Scientist: How does a small protein grip a site that mixes helices with strands, and greasy side chains with charged ones? That is the problem bovine prefoldin subunit 6 poses for a 90-residue minibinder.

The target is: AELIQKKLQGEVEKYQQLQKDLSKSMSGRQKLEAQLTENNIVKEELALLDGSNVVFKLLGPVLVKQELGEARATVGKRLDYITAEIKRYESQLRDLEQQSEQQRETLAQLQQEFQRAQAAKAGAPGKA

The starting binder is: QDDEADVEVFVVMPPLAKGVARLFVFYDYLGDFDVTEPSDPEGEADVSFPADGEDAEANFLAAFVPVAIRHRRAYLRARRAARLRNRARQ

Here is the predicted structure of the unmutated complex.
Amino acid sequence: AELIQKKLQGEVEKYQQLQKDLSKSMSGRQKLEAQLTENNIVKEELALLDGSNVVFKLLGPVLVKQELGEARATVGKRLDYITAEIKRYESQLRDLEQQSEQQRETLAQLQQEFQRAQAAKAGAPGKA
Amino acid sequence: QDDEADVEVFVVMPPLAKGVARLFVFYDYLGDFDVTEPSDPEGEADVSFPADGEDAEANFLAAFVPVAIRHRRAYLRARRAARLRNRARQ
């Protein structure tokens, strides 16, 4: 009974850490998805430009002329990075969700074992 | 270090026959929080400037440097506030 109690406490702490890691990873993915949306809007805006437009980039207190092809390439590179990071977070979330489900099953089994052990103690000394 | 490193502001100068510029493109990456709202093209991007003559580009730049700096500062403030809210929720 005391051994089962200590193991149950350890597995609960492990489950709590998994829930914390899950929450952190979900938040990270949500932020990256928002960045993806914003940078896709920028990509679409840059795609509408032509030679009659001049693009400037702010560098400190100065606006510096930027080649349109370079501006498009910069945004494309950032979109590729964000997309790769989202895929990494999705893989991490799948792993954490699987571990969390396995941990939930372990906890359920240990709780049942603990309850059976307590019931056996209450019933086992059937003679006094 | 501050989270300002990868915030970029772009300004698009229209054809010389038009006196309205568009400010757009704020983004961050590398795990930073909340993307600030996109530039509102109706807002500070509608700053008038003289569009004629040889000085049109210089007049455009003089009009829009302060606007671009102010927009970048506003974006960074909003991002910092969002990060503080996010940290407090965890």

Colleague: Every structure and verdict on binding here is a prediction, untested by experiment. Each design is compared with the incumbent, the best so far.

Scientist: What do Phe24Arg, in the binder's second strand, and Asn86Arg, in its helix, do together?

Colleague: They give a predicted loss, so the start stays. Both add positive charge, but neither design docks reliably, leaving no contacts to explain it.

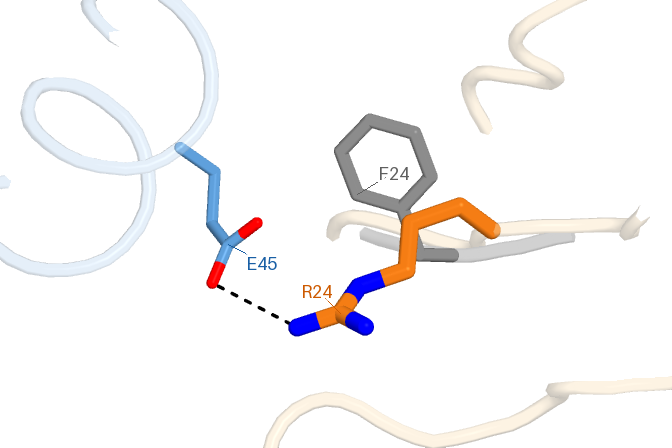
Phe24Arg near target Glu45, with the old binder overlaid on the new pose, the old side chain gray, the new orange and target residues blue. Here and below, any dashes link polar atoms that lie close in one sampled model; only those that persist from model to model count as bonds in the text.

Scientist: And Tyr27Thr, in the second strand?

Colleague: The prediction hardly moves, and Tyr27 stays. With either the aromatic ring or the smaller threonine, the binder's placement is uncertain.

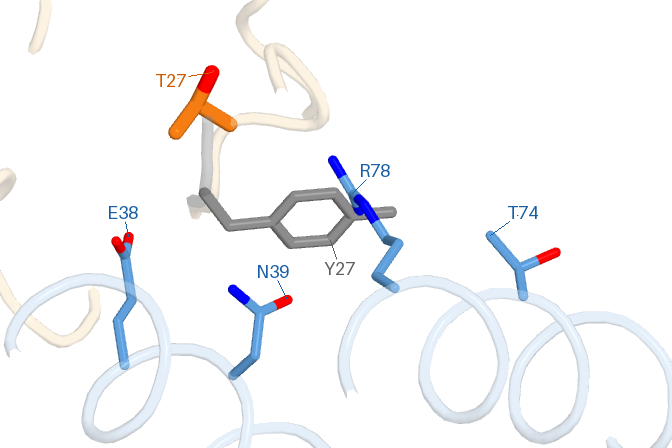
Tyr27Thr with target Glu38, Asn39, Thr74 and Arg78.

Scientist: What about Arg22His in that strand, with Phe64Leu in the helix?

Colleague: The pair is expected to hurt and is dropped. Both side chains shrink, but without a dependable pose I cannot blame either.

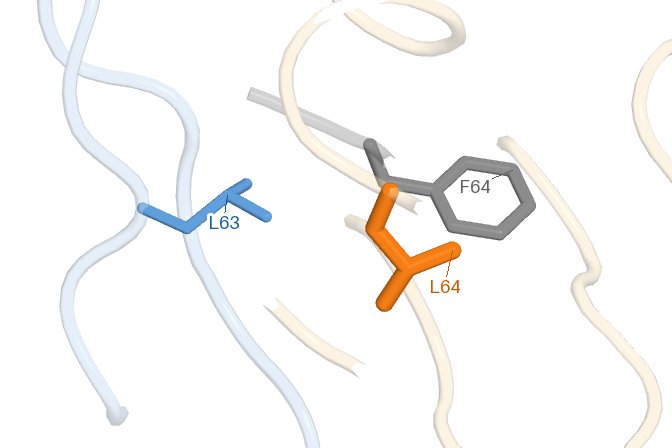
Phe64Leu beside target Leu63.

Scientist: How does Ser39Val, in a loop, fare?

Colleague: It is a slight predicted gain and becomes the incumbent. The model now settles on a pose, yet valine, which replaces a polar side chain, makes no consistent target contact. Any benefit may be indirect.

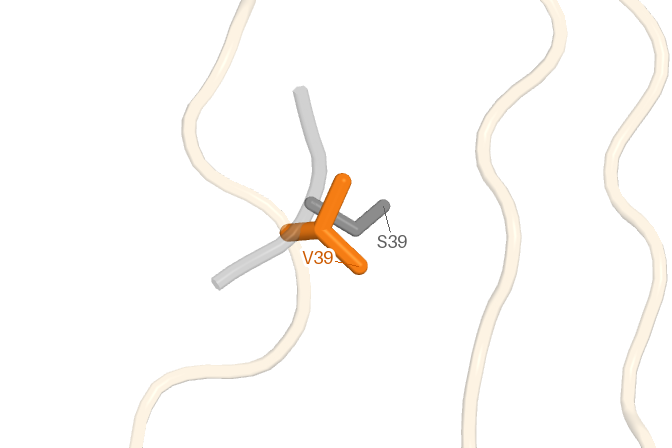
Ser39Val, with no target residue close enough to draw.

Scientist: Suppose we add Phe26Leu in the second strand and Phe33Asp in a loop.

Colleague: The modelled interaction gets stronger, and both carry forward. Phe26 rests against target Val75 and Arg78; leucine keeps those partners, adds target Val42 and hydrogen-bonds through its backbone to Arg78. Binder position 33 has no lasting contact either way. Leucine may fit between the target's helices better than a flat ring, but the two changes cannot be separated.

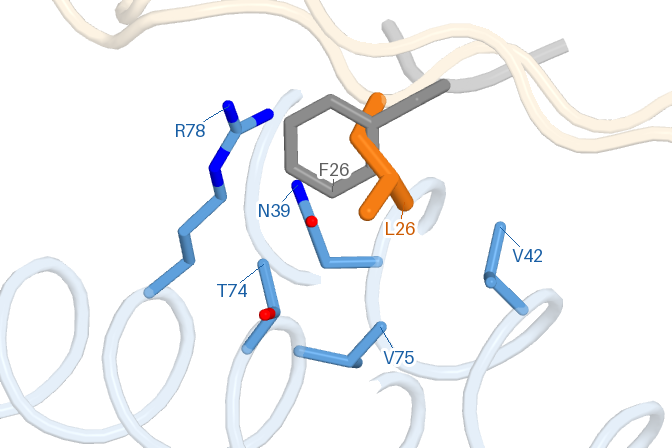
Phe26Leu among target Val42, Val75 and Arg78.

Scientist: What does Ile69Arg do in the helix?

Colleague: Predicted binding stays level, so the incumbent holds. Either side chain lies against target Leu58 and Pro61, arginine presumably using its hydrocarbon stem. Contacts elsewhere are both gained and lost.

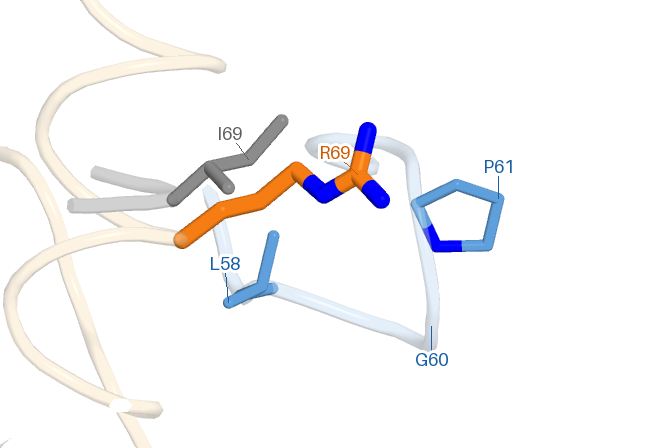
Ile69Arg with target Leu58, Gly60 and Pro61.

Scientist: And Pro14Thr, in the first strand?

Colleague: That brings a large predicted gain and a new incumbent. Proline only grazes target Ser52 and Asn53, whereas threonine hydrogen-bonds to Asn53. The pose shifts: binder Met13 trades packing against target Phe56 for Val54, and binder Phe10 trades target Lys57 for Val75. Threonine offers a hydroxyl and restores the backbone NH that proline lacks, which plausibly suits a strand running beside a polar target loop.

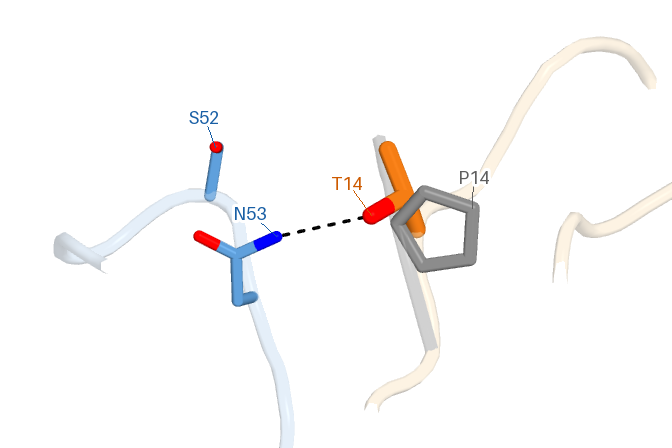
Pro14Thr beside target Ser52 and Asn53.

Scientist: What about Ile69Arg on this background?

Colleague: Here it is expected to hurt, so isoleucine stays. Ile69 brushes target Leu58, Gly60 and Pro61; arginine hydrogen-bonds to the Gly60 backbone. Meanwhile, binder Asp32 loses its salt bridge to target Lys31, and binder Tyr29 its backbone bond to target Arg78. Since the same change is neutral earlier, its cost seems to depend on the surrounding pose.

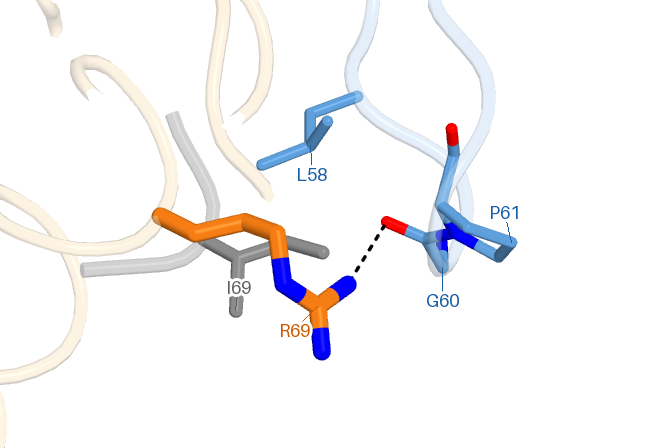
Ile69Arg in the Thr14 binder, with target Leu58, Gly60 and Pro61.

Scientist: How about Asp28Tyr in the second strand, with Phe60Glu in the helix?

Colleague: The modelled interaction gets much weaker, and neither is kept. Asp28 skims target Asn39, Val75 and Arg78, and binder Phe60 lies against target Phe56. Neither replacement holds a target contact, and the pose moves. Tyrosine may be too bulky, or glutamate a poor partner for an aromatic ring; this design cannot distinguish them.

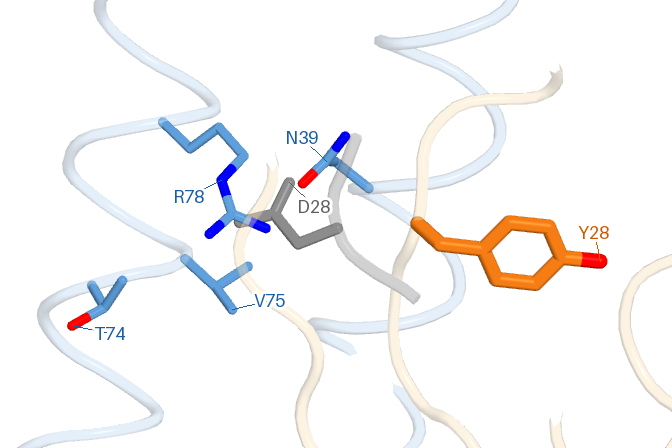
Asp28Tyr with target Asn39, Thr74, Val75 and Arg78.

Scientist: And Asp28Ile alone?

Colleague: It is expected to help and becomes the incumbent. Where aspartate makes glancing contact, isoleucine nestles against target Val75 and Arg78. Despite that arginine's charge, the spot appears to reward compact nonpolar packing, and isoleucine also suits strands. Elsewhere, binder Asp34 gains a salt bridge to target Lys31.

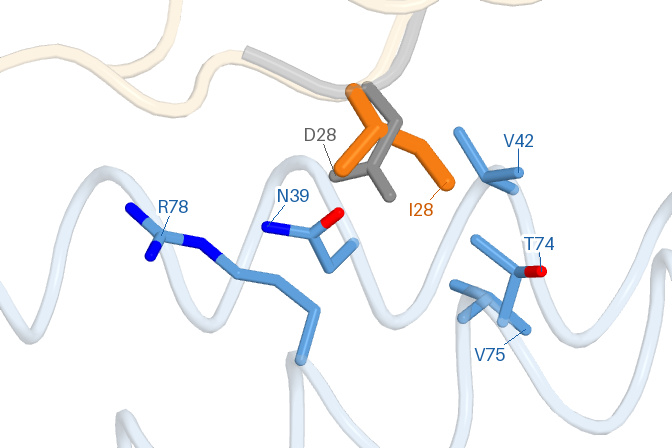
Asp28Ile among target Asn39, Val42, Val75 and Arg78.

Scientist: Next door, what does Tyr27Phe do?

Colleague: It makes no appreciable predicted difference and is not adopted. Both rings merely brush target Val42, suggesting that the hydroxyl contributes little.

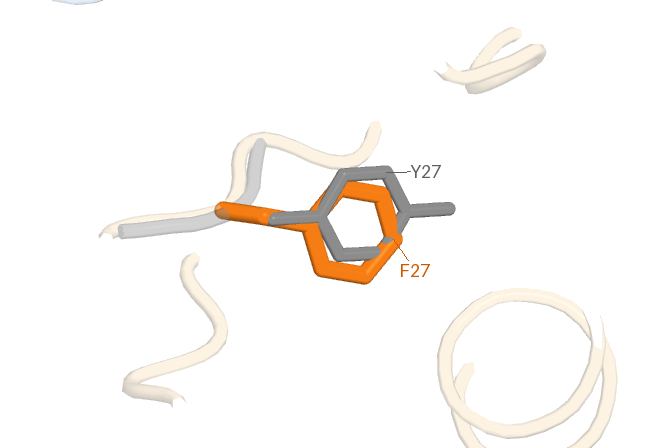
Tyr27Phe, with no target residue near enough to show.

Scientist: What about Val9Ile, in the first strand?

Colleague: A predicted loss, so valine remains. Both residues pair backbone to backbone with target Leu58 and pack against it, so the local contacts do not explain the cost of the extra carbon. Binder Asp34 and Pro41 lose contacts, but they also do so in the neutral Tyr27Phe design.

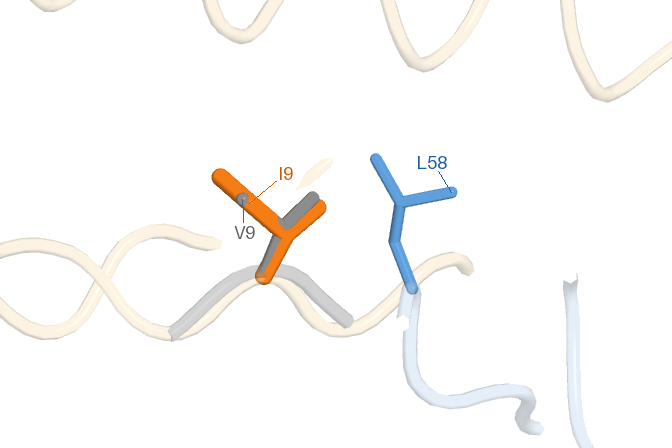
Val9Ile beside target Leu58.

Scientist: And the loop change Thr36Asp?

Colleague: Modelled binding is about equal, and the incumbent stands. Both side chains sit against target Gln30. The aspartate design adds a backbone hydrogen bond there, but its new charge forms no salt bridge.

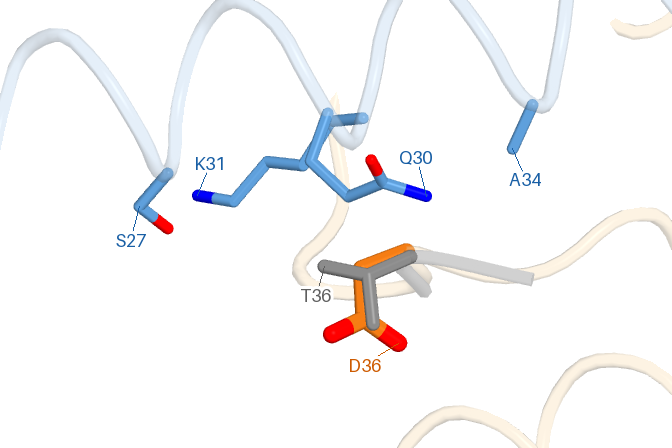
Thr36Asp with target Ser27, Gln30, Lys31 and Ala34.

Scientist: What happens with Tyr29Pro in the second strand and Glu42Ile in the third?

Colleague: They produce a large predicted loss and are discarded. Isoleucine keeps glutamate's packing against target Ile41 and Glu45 while removing a like-charge pairing with the latter. Proline retains the backbone bond to target Arg78, but binder Ile28 and Leu30 stop packing against that arginine. Proline may distort the strand, though neither change is seen alone.

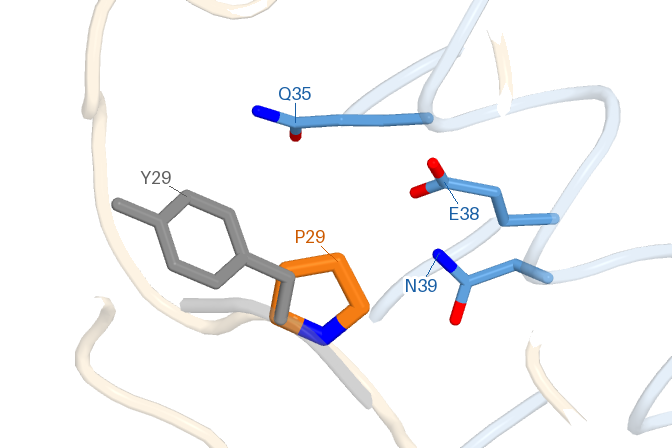
Tyr29Pro with target Gln35, Glu38 and Asn39.

Scientist: How does Met13Ala fare in the first strand?

Colleague: The prediction is essentially unchanged, and methionine stays. Alanine gives up packing against target Val54 but preserves the hydrogen bond between their backbones. That suggests the main chain matters more here.

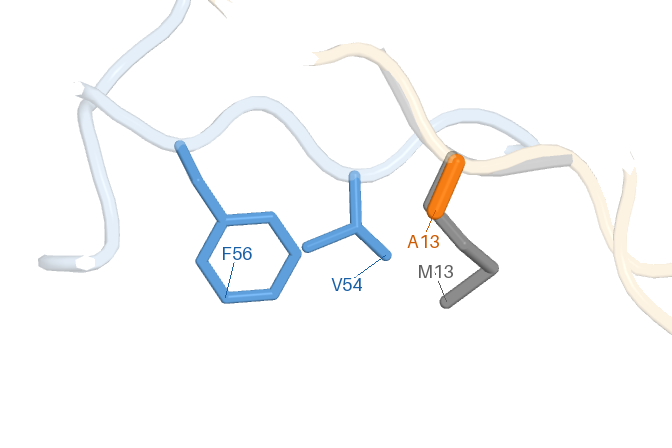
Met13Ala beside target Val54 and Phe56.

Scientist: And Phe64Ala with Ile69Arg, both in the helix?

Colleague: Together they are predicted to be neutral, and neither carries forward. Binder position 64 only grazes target Leu63, with or without its ring. Arginine keeps isoleucine's contact with target Leu58 and adds target Pro61, without evident benefit to the pair.

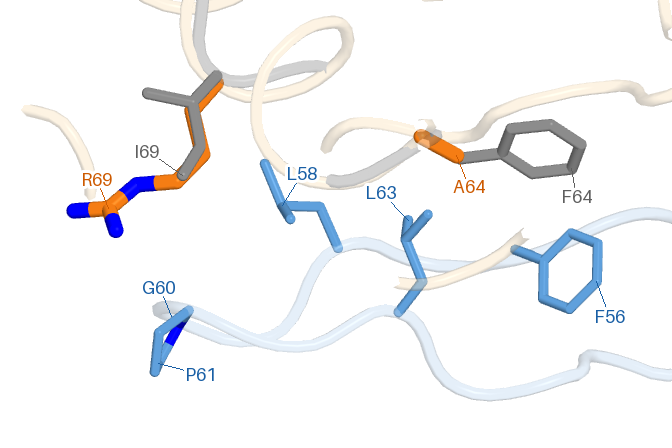
Ile69Arg and Phe64Ala with target Phe56, Leu58, Pro61 and Leu63.

Scientist: Which design is best overall?

Colleague: The one carrying Phe26Leu, Phe33Asp, Ser39Val, Pro14Thr and Asp28Ile. It shows a large predicted gain over the start, with a confidently modelled interface.

Its sequence is: QDDEADVEVFVVMTPLAKGVARLFVLYIYLGDDDVTEPVDPEGEADVSFPADGEDAEANFLAAFVPVAIRHRRAYLRARRAARLRNRARQ

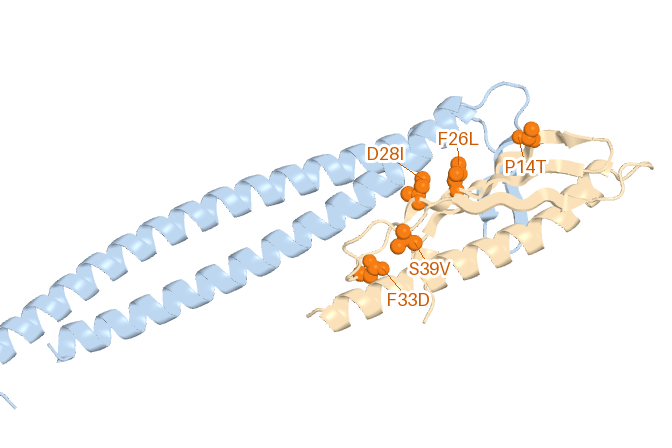
The whole final complex, target pale blue and binder pale orange, with side chains that differ from the start as orange spheres.

Scientist: So what does this target want from a binder?

Colleague: The predictions favor strand pairing flanked by nonpolar packing. The backbones of binder Val9, Val11 and Met13 pair with target Leu58, Phe56 and Val54, and the small, polar binder Thr14 bonds to target Asn53. Against the target's helices, medium aliphatic side chains are favored: binder Leu26 meets target Val42 and Leu46, and binder Ile28 meets target Val75 and Arg78.

From the binder's helix, Leu61, Val65 and Ile69 cover the hydrophobic patch of target Phe56, Leu58, Val62 and Leu63. Salt bridges join binder Glu8, Asp34 and Arg79 to target Lys57, Lys31 and Glu38, respectively, though no change tests them directly.

The predictions disfavor proline at binder position 14 and isoleucine at 9, and give no reason for arginine at 69. They weigh heavily against Asp28Tyr with Phe60Glu, and Tyr29Pro with Glu42Ile, each judged as a pair. Binder positions 13, 27 and 36 appear more forgiving, at least for the side chains considered.